The target was the FAD assembly factor SdhE from Candidatus Pelagibacteraceae.

Target sequence: MDSNRQNLINKIKYRAQYRGTKEMDLFVYKFVNEIVENLNLEELEDLNKLINLGDEELIKISESKDNQNLSKVIIKLREFKEKY

Starting minibinder sequence: SLVERLRRLFEIYPSPGEARRLIDAIQALLRQAVGSADPASRALAEDGLHFFRVMLPDGDDPDVLRTFRNMVARQ

Computed backbone of the complex, before any changes:
Amino acid sequence: MDSNRQNLINKIKYRAQYRGTKEMDLFVYKFVNEIVENLNLEELEDLNKLINLGDEELIKISESKDNQNLSKVIIKLREFKEKY
Amino acid sequence: SLVERLRRLFEIYPSPGEARRLIDAIQALLRQAVGSADPASRALAEDGLHFFRVMLPDGDDPDVLRTFRNMVARQ
């Protein structure tokens, strides 16, 4: 029954890999590849929604200091952005 | 080349109401290119067919064509 999970991972990777700029392609794809194997299905759905945002919105979230309503994937995005 | 033919399809079907026709035309072109003598064209054709196999079950997602266009632009 891992096919549903793998299908979602495959979708996430395609959306991460082909963004509006080469720089965003690399950033988002490296981020996703670092974390997807450690996420459960609910967290993968959160990740899919996160990367389905436009590049400008995604960057704003990655740089935000707002500590309200943080998900695991948003926390990991901020950590990844800091060290990138 | 396959990349040039795909780009021409994007220009022919510019409106959202034509998205299904565009997807059908792209997939037909990709299926034809699987048999191409050019290794780059075969690789893109196979990657593109896999892309649509993964992405189309969500059907009405407006990002499918945008993501595919970005994929082609990176070639």

The structures described here, and every conclusion drawn about binding, were computed rather than measured.

The first design, F51I, showed a steep decline in predicted affinity from its parent (the best design so far, here the starting sequence). F51, in the binder's third helix, had rested against target Y14, whereas with isoleucine no binding pose could be modelled reliably. A shorter, branched side chain may have been a poor substitute for a flat ring beside the tyrosine.

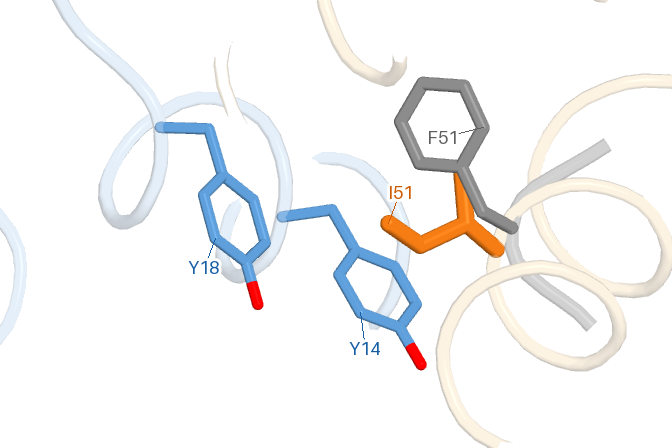
F51I near target Y14 and Y18, with the old side chain in gray, the new one in orange and the target's residues in blue. In every panel, a dashed line is a polar contact in that particular model; the text counts only contacts that most of the models share.

Modelling H50D suggested better binding to the target. The histidine, also in helix 3, had both leaned on target Y14 and hydrogen-bonded to it. Aspartate kept only the hydrogen bond, while binder D63 gained a salt bridge to target R15. A carboxylate is a good acceptor for a tyrosine hydroxyl and may also have suited this basic stretch of the target. This design became the parent.

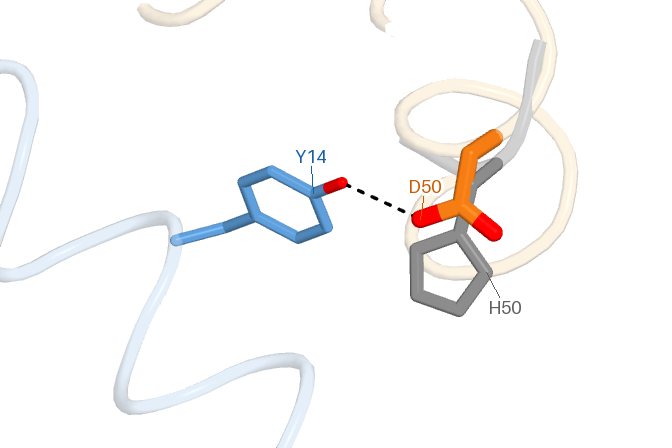
H50D beside target Y14.

V54L+M71F left the binder's predicted hold much looser. V54 in helix 3 had nestled against target N10, K11 and Y14; the longer leucine met N7 and Y14 instead. In helix 4, F71 touched target Y18 as methionine had. The binder's links from D50 to Y14, the P57 backbone to K11 and D63 to R15 disappeared. Added bulk may have displaced the binder, but the two changes were not separated here.

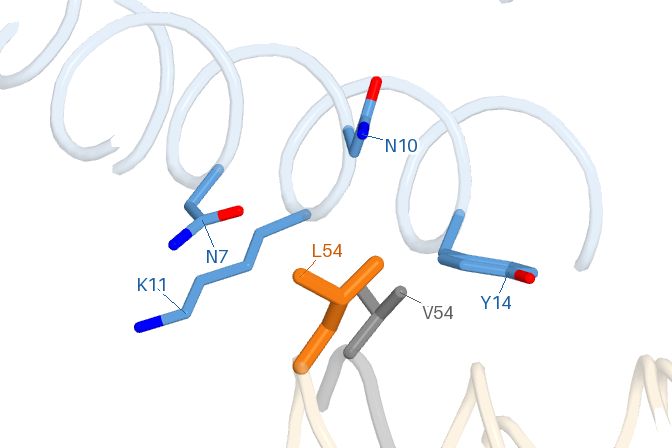
V54L among target N7, N10, K11 and Y14.

Between the parent and D47L, the predictions preferred the variant. D47 in helix 3 had only grazed target Y14, but leucine settled against it, as did binder M71. Nonpolar cover for the tyrosine ring apparently outweighed the loss of a hydrogen bond from binder R74 to the target's R19 backbone. D47L was carried forward.

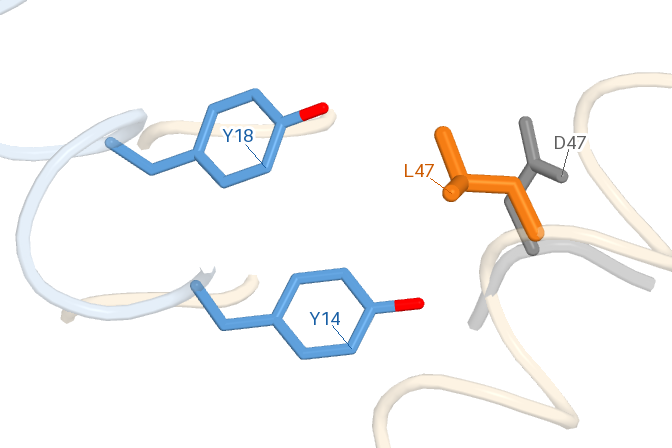
D47L with target Y14 and Y18.

With M71F alone, the computed strength of binding shrank sharply. Methionine had reached both Y14 and Y18 of the target. Phenylalanine reached only Y18, and binder L47 also lost Y14. A flexible chain seemed to fit between the tyrosines better than a rigid ring, and this change could have accounted for the earlier V54L+M71F result.

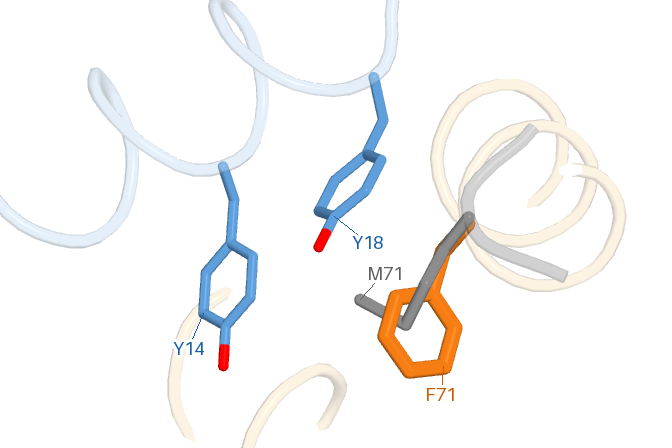
M71F with target Y14 and Y18.

D63S+T67N was expected to weaken binding. Both helix 4 positions had been marginal, with D63 brushing target R15 and T67 brushing Y14 and Y18. Serine now hydrogen-bonded to R15, and asparagine to the Y18 backbone. These added bonds did not explain the decline, and the parent was retained.

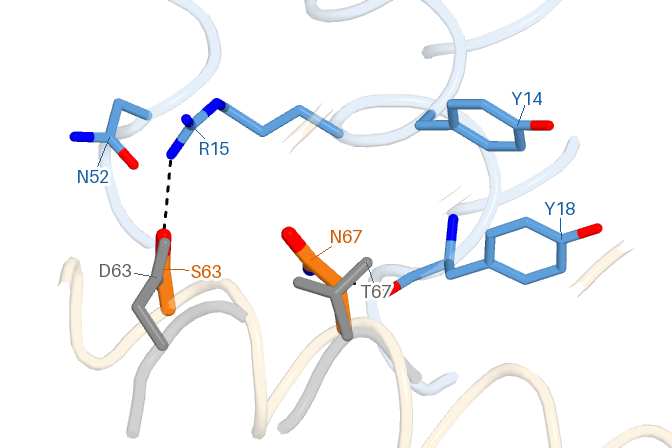
D63S+T67N near target Y14, R15, Y18 and N52.

For V54A+D58G, predicted affinity fell far below the parent's. Alanine kept target Y14 but no longer reached N10 or K11, and glycine gave up the light touch that binder loop residue D58 had made on K11. Binder L47 and D50 also lost their contacts with Y14. A gap left by valine was a plausible cause, although a more flexible loop could have contributed.

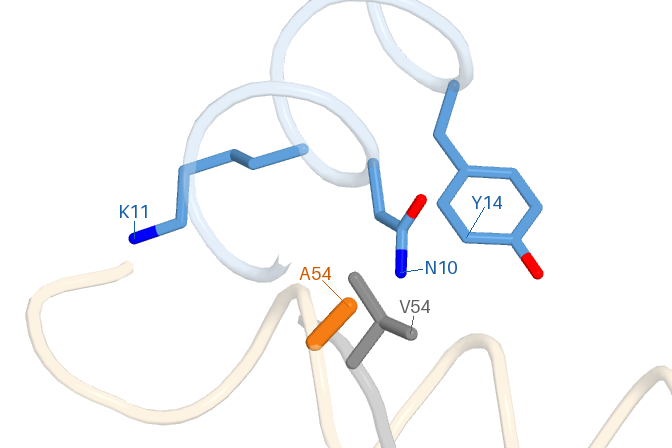
V54A facing target N10, K11 and Y14.

The calculations for R74A suggested essentially unchanged binding. From helix 4, arginine had hydrogen-bonded to the target's G20 and T21 backbone, lain along T21 and K22, and formed a salt bridge with D25. Alanine merely touched Y18. Exposed polar contacts may yield little once the cost of shedding water and ordering a long side chain is paid. The parent kept R74.

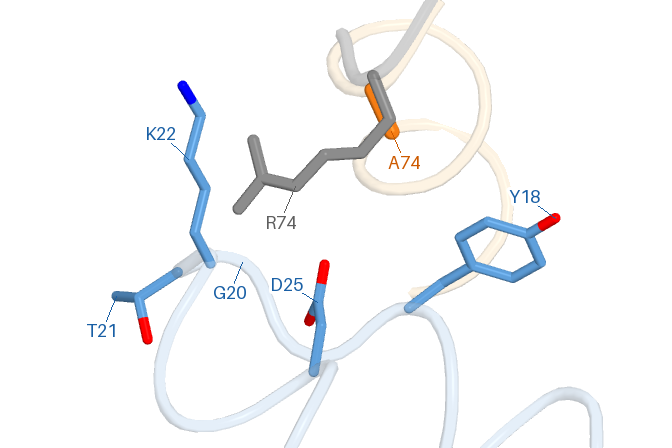
R74A with target Y18, G20, T21, K22 and D25.

I26A+N70F tightened the modelled grip on the target. Position 26, in binder helix 2, made no lasting target contact with either side chain. In helix 4, N70 had touched target Y18 and hydrogen-bonded to the Y18 and R19 backbone. Phenylalanine instead lay across Y18, R19 and G20, and binder R74 regained its bond to the R19 backbone. Covering this loop with a ring was the likelier source of the gain, though neither change was tested alone. Both entered the parent.

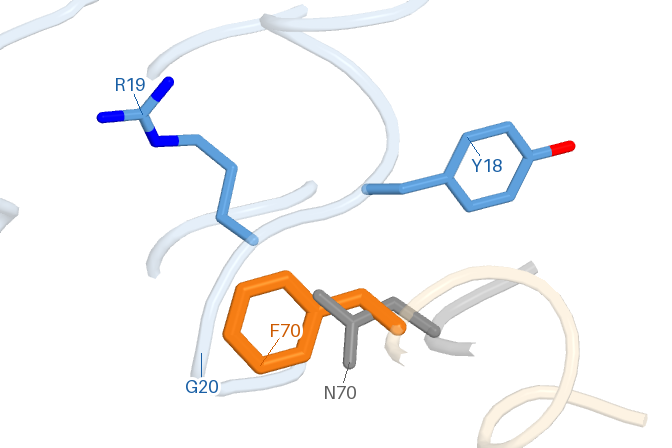
N70F at the target loop of Y18, R19 and G20.

Of the parent and T67I, the parent was by far the better predicted binder. In this parent, T67 hydrogen-bonded to target R15. Isoleucine replaced that bond with nonpolar contact to R15 and Y18, and the backbone of binder F51 gained a hydrogen bond to Y14. The position appeared to favor a small side chain with a hydroxyl next to the arginine.

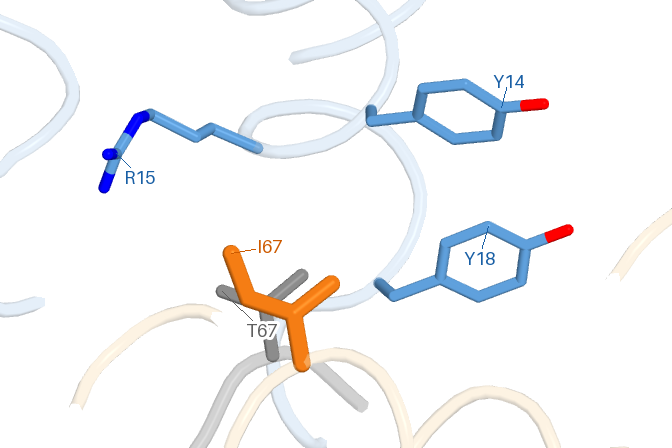
T67I near target Y14, R15 and Y18.

For D50V, the predicted strength of binding dropped steeply. Valine could not reproduce the hydrogen bond to target Y14 and scarcely met the ring. Binder L47 and M71 lost Y14 too, while R74 let go of the target's R19 backbone and touched Y18. The polar bond, which both histidine and aspartate had supplied, probably helped align the nonpolar residues around the tyrosine.

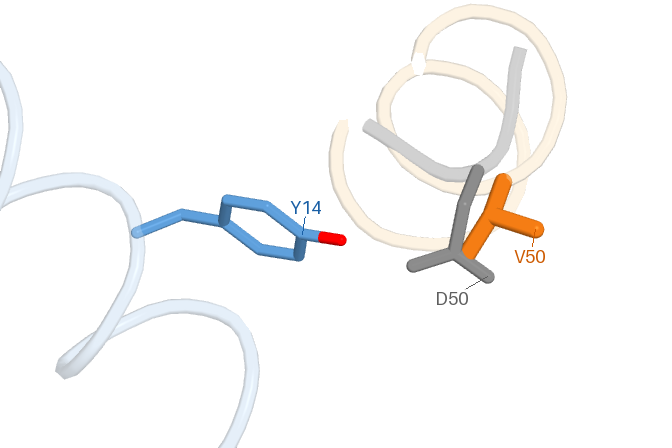
D50V beside target Y14.

F51L+R74K was predicted to reduce binding. Leucine still touched target Y14, as phenylalanine had. Lysine kept the salt bridge to target D25 but exchanged arginine's contact with K22 and its bonds to the R19 and T21 backbone for contact with Y18. Binder T67 also met Y18, and M55 in helix 3 lost target K11. Either change could have been responsible.

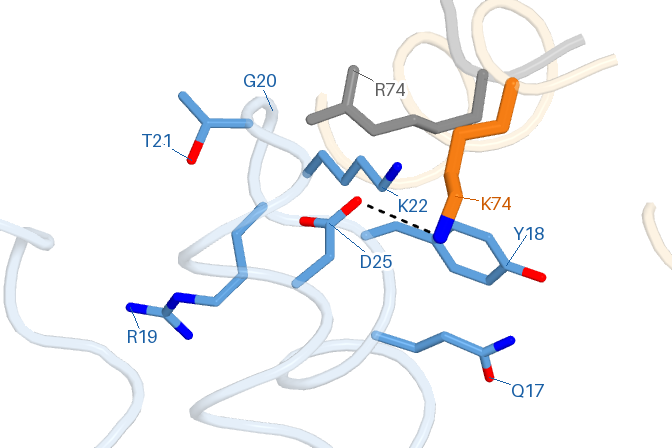
R74K with target Q17 through K22 and D25.

D63S on its own produced no real departure from the parent's computed affinity. Where aspartate had skimmed target R15, serine hydrogen-bonded to R15 and N52. Binder R66 also bonded to the side chain and backbone of N52, and T67 touched Y18. These additions brought no evident benefit, so D63 stayed. The result pointed to T67N as the costly part of D63S+T67N, although the parents differed.

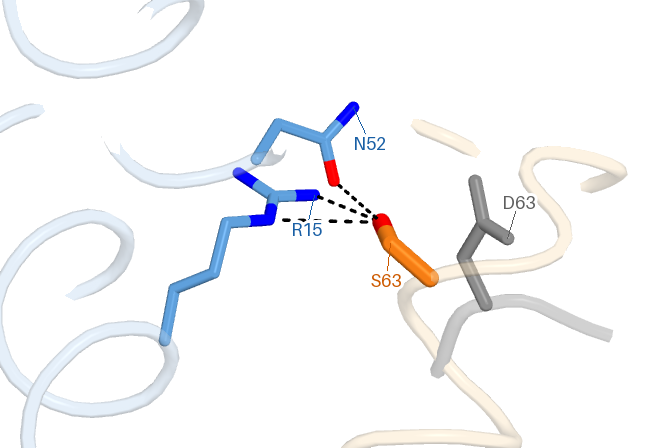
D63S with target R15 and N52.

Modelling F70D indicated much poorer binding. Aspartate retained contact with target Y18 but left R19 and G20 uncovered, and it formed no salt bridge with R19. This supported the inference that the loop was better served by a broad nonpolar surface than by a complementary charge.

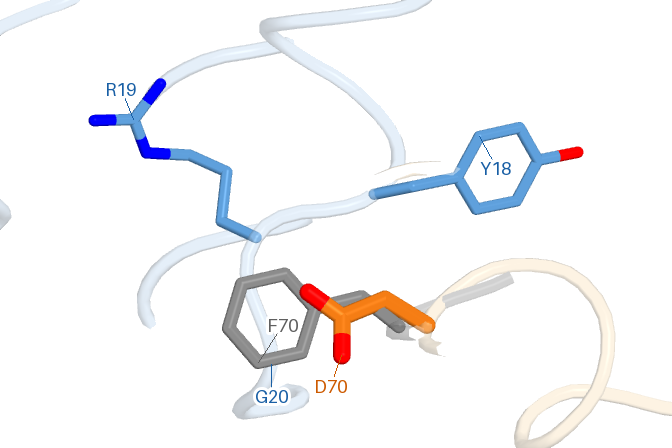
F70D by target Y18, R19 and G20.

D58W greatly loosened the predicted hold on the target. Aspartate had made only glancing contact with target K11, whereas tryptophan pressed against L8 and K11, and binder R74 lost its bond to the T21 backbone. The contacts did not clearly explain so large a decline, though removing an acid near the lysine or straining the binder's loop may have mattered.

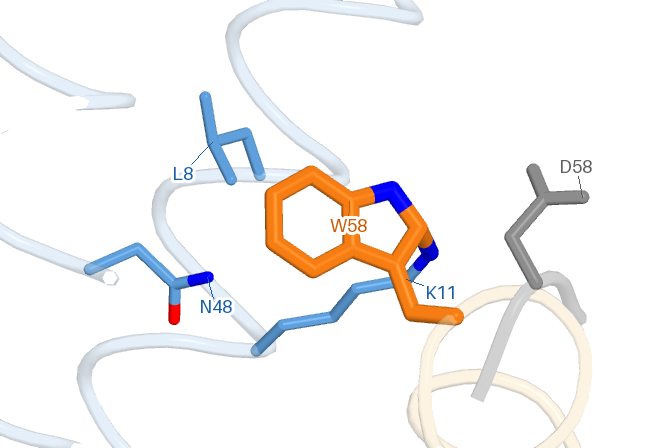
D58W near target L8, K11 and N48.

Between the parent and D63K+F70W, the predictions favored the parent. Lysine lost the faint contact of D63 with target R15, perhaps through charge repulsion. Tryptophan covered target Y18, R19 and G20 as phenylalanine had, but binder R74 left K22 and the R19 and T21 backbone for Y18. The larger ring may have crowded R74, but its effect could not be separated from the lysine's.

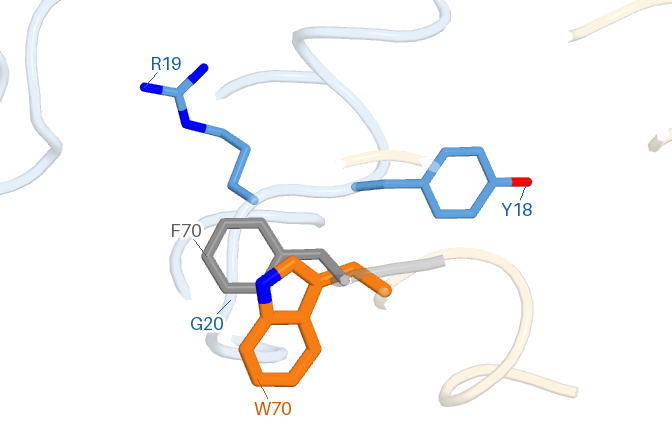
F70W over target Y18, R19 and G20.

With P57D+F70R, the modelled strength of binding diminished. In the binder's loop, aspartate traded the backbone hydrogen bond from P57 to target K11 for a salt bridge with that lysine. R70 touched target Y18 and R19 and bonded to the R19 backbone, but lacked phenylalanine's contact with G20. Binder T67 and R74 both met Y18, and R74 lost the T21 backbone. The new polar links apparently did not make up for the proline, the ring or both.

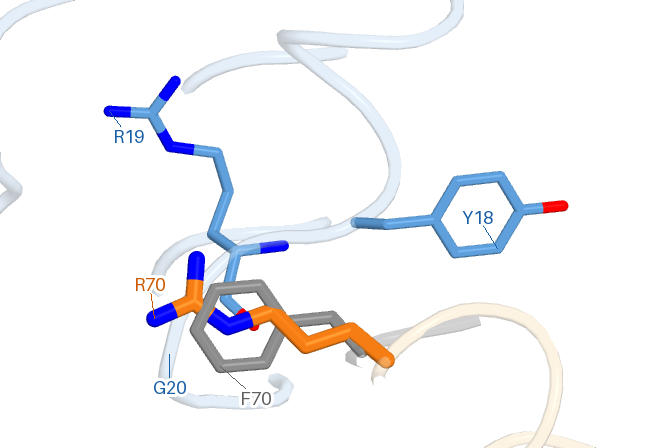
F70R at target Y18, R19 and G20.

R74Q was expected to impair binding. Glutamine reduced the salt bridge with target D25 to a hydrogen bond and gave up K22 and the R19 and T21 backbone, touching Y18 instead, as did binder T67. Since alanine had been tolerated earlier, arginine could not be called essential. It may have mattered more once F70 was present, or glutamine may have carried a cost of its own.

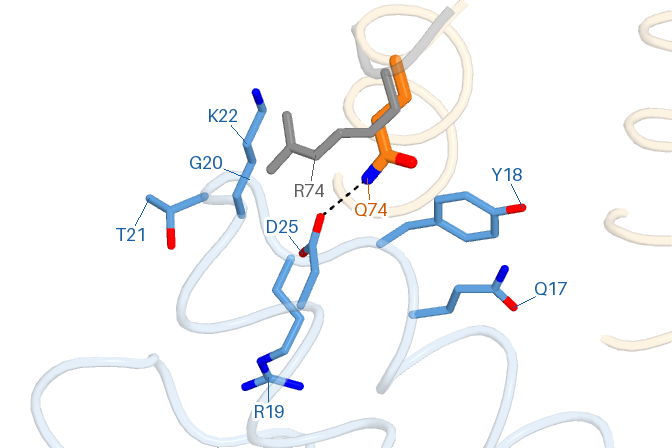
R74Q with target Q17 through K22 and D25.

The best design overall combined I26A+D47L+H50D+N70F. It was predicted to bind far better than the starting sequence, and its interface was modelled with confidence.

Its sequence: SLVERLRRLFEIYPSPGEARRLIDAAQALLRQAVGSADPASRALAELGLDFFRVMLPDGDDPDVLRTFRFMVARQ

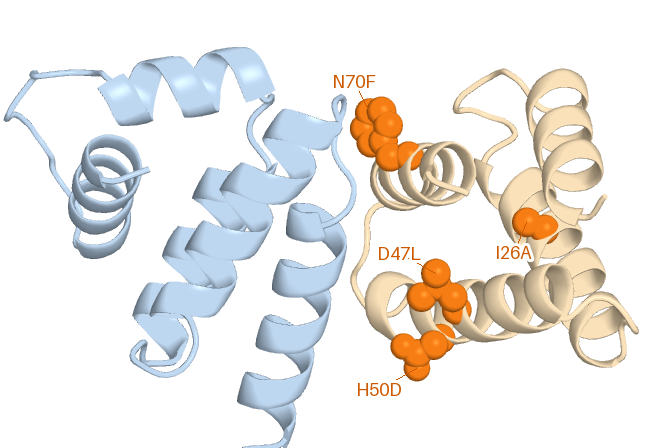
The whole final complex, with the target in pale blue, the binder in pale orange and the side chains that differ from the start as orange spheres.

Taken together, the predictions favored a binder that enclosed target Y14 and covered the Y18 to G20 loop. Around Y14, they preferred leucine at binder position 47, a hydrogen-bonding aspartate at 50, phenylalanine at 51 and a flexible methionine at 71 that also reached Y18. Binder V54, M55 and the P57 backbone extended the interface to target K11, with valine's size appearing suitable, although it was only replaced alongside other changes. In helix 4, the predictions favored a small hydroxyl-bearing residue at 67 for target R15, phenylalanine at 70 for the loop and, less firmly, arginine at 74 for the loop backbone and D25.

They disfavored branched nonpolar residues at binder positions 50, 51 and 67, bulky rings at 58 and 71, and an acid at 70. Extra hydrogen bonds at the edge of the site gave no predicted advantage, and changes that pulled the binder's contacts away from Y14 consistently accompanied much weaker predicted binding.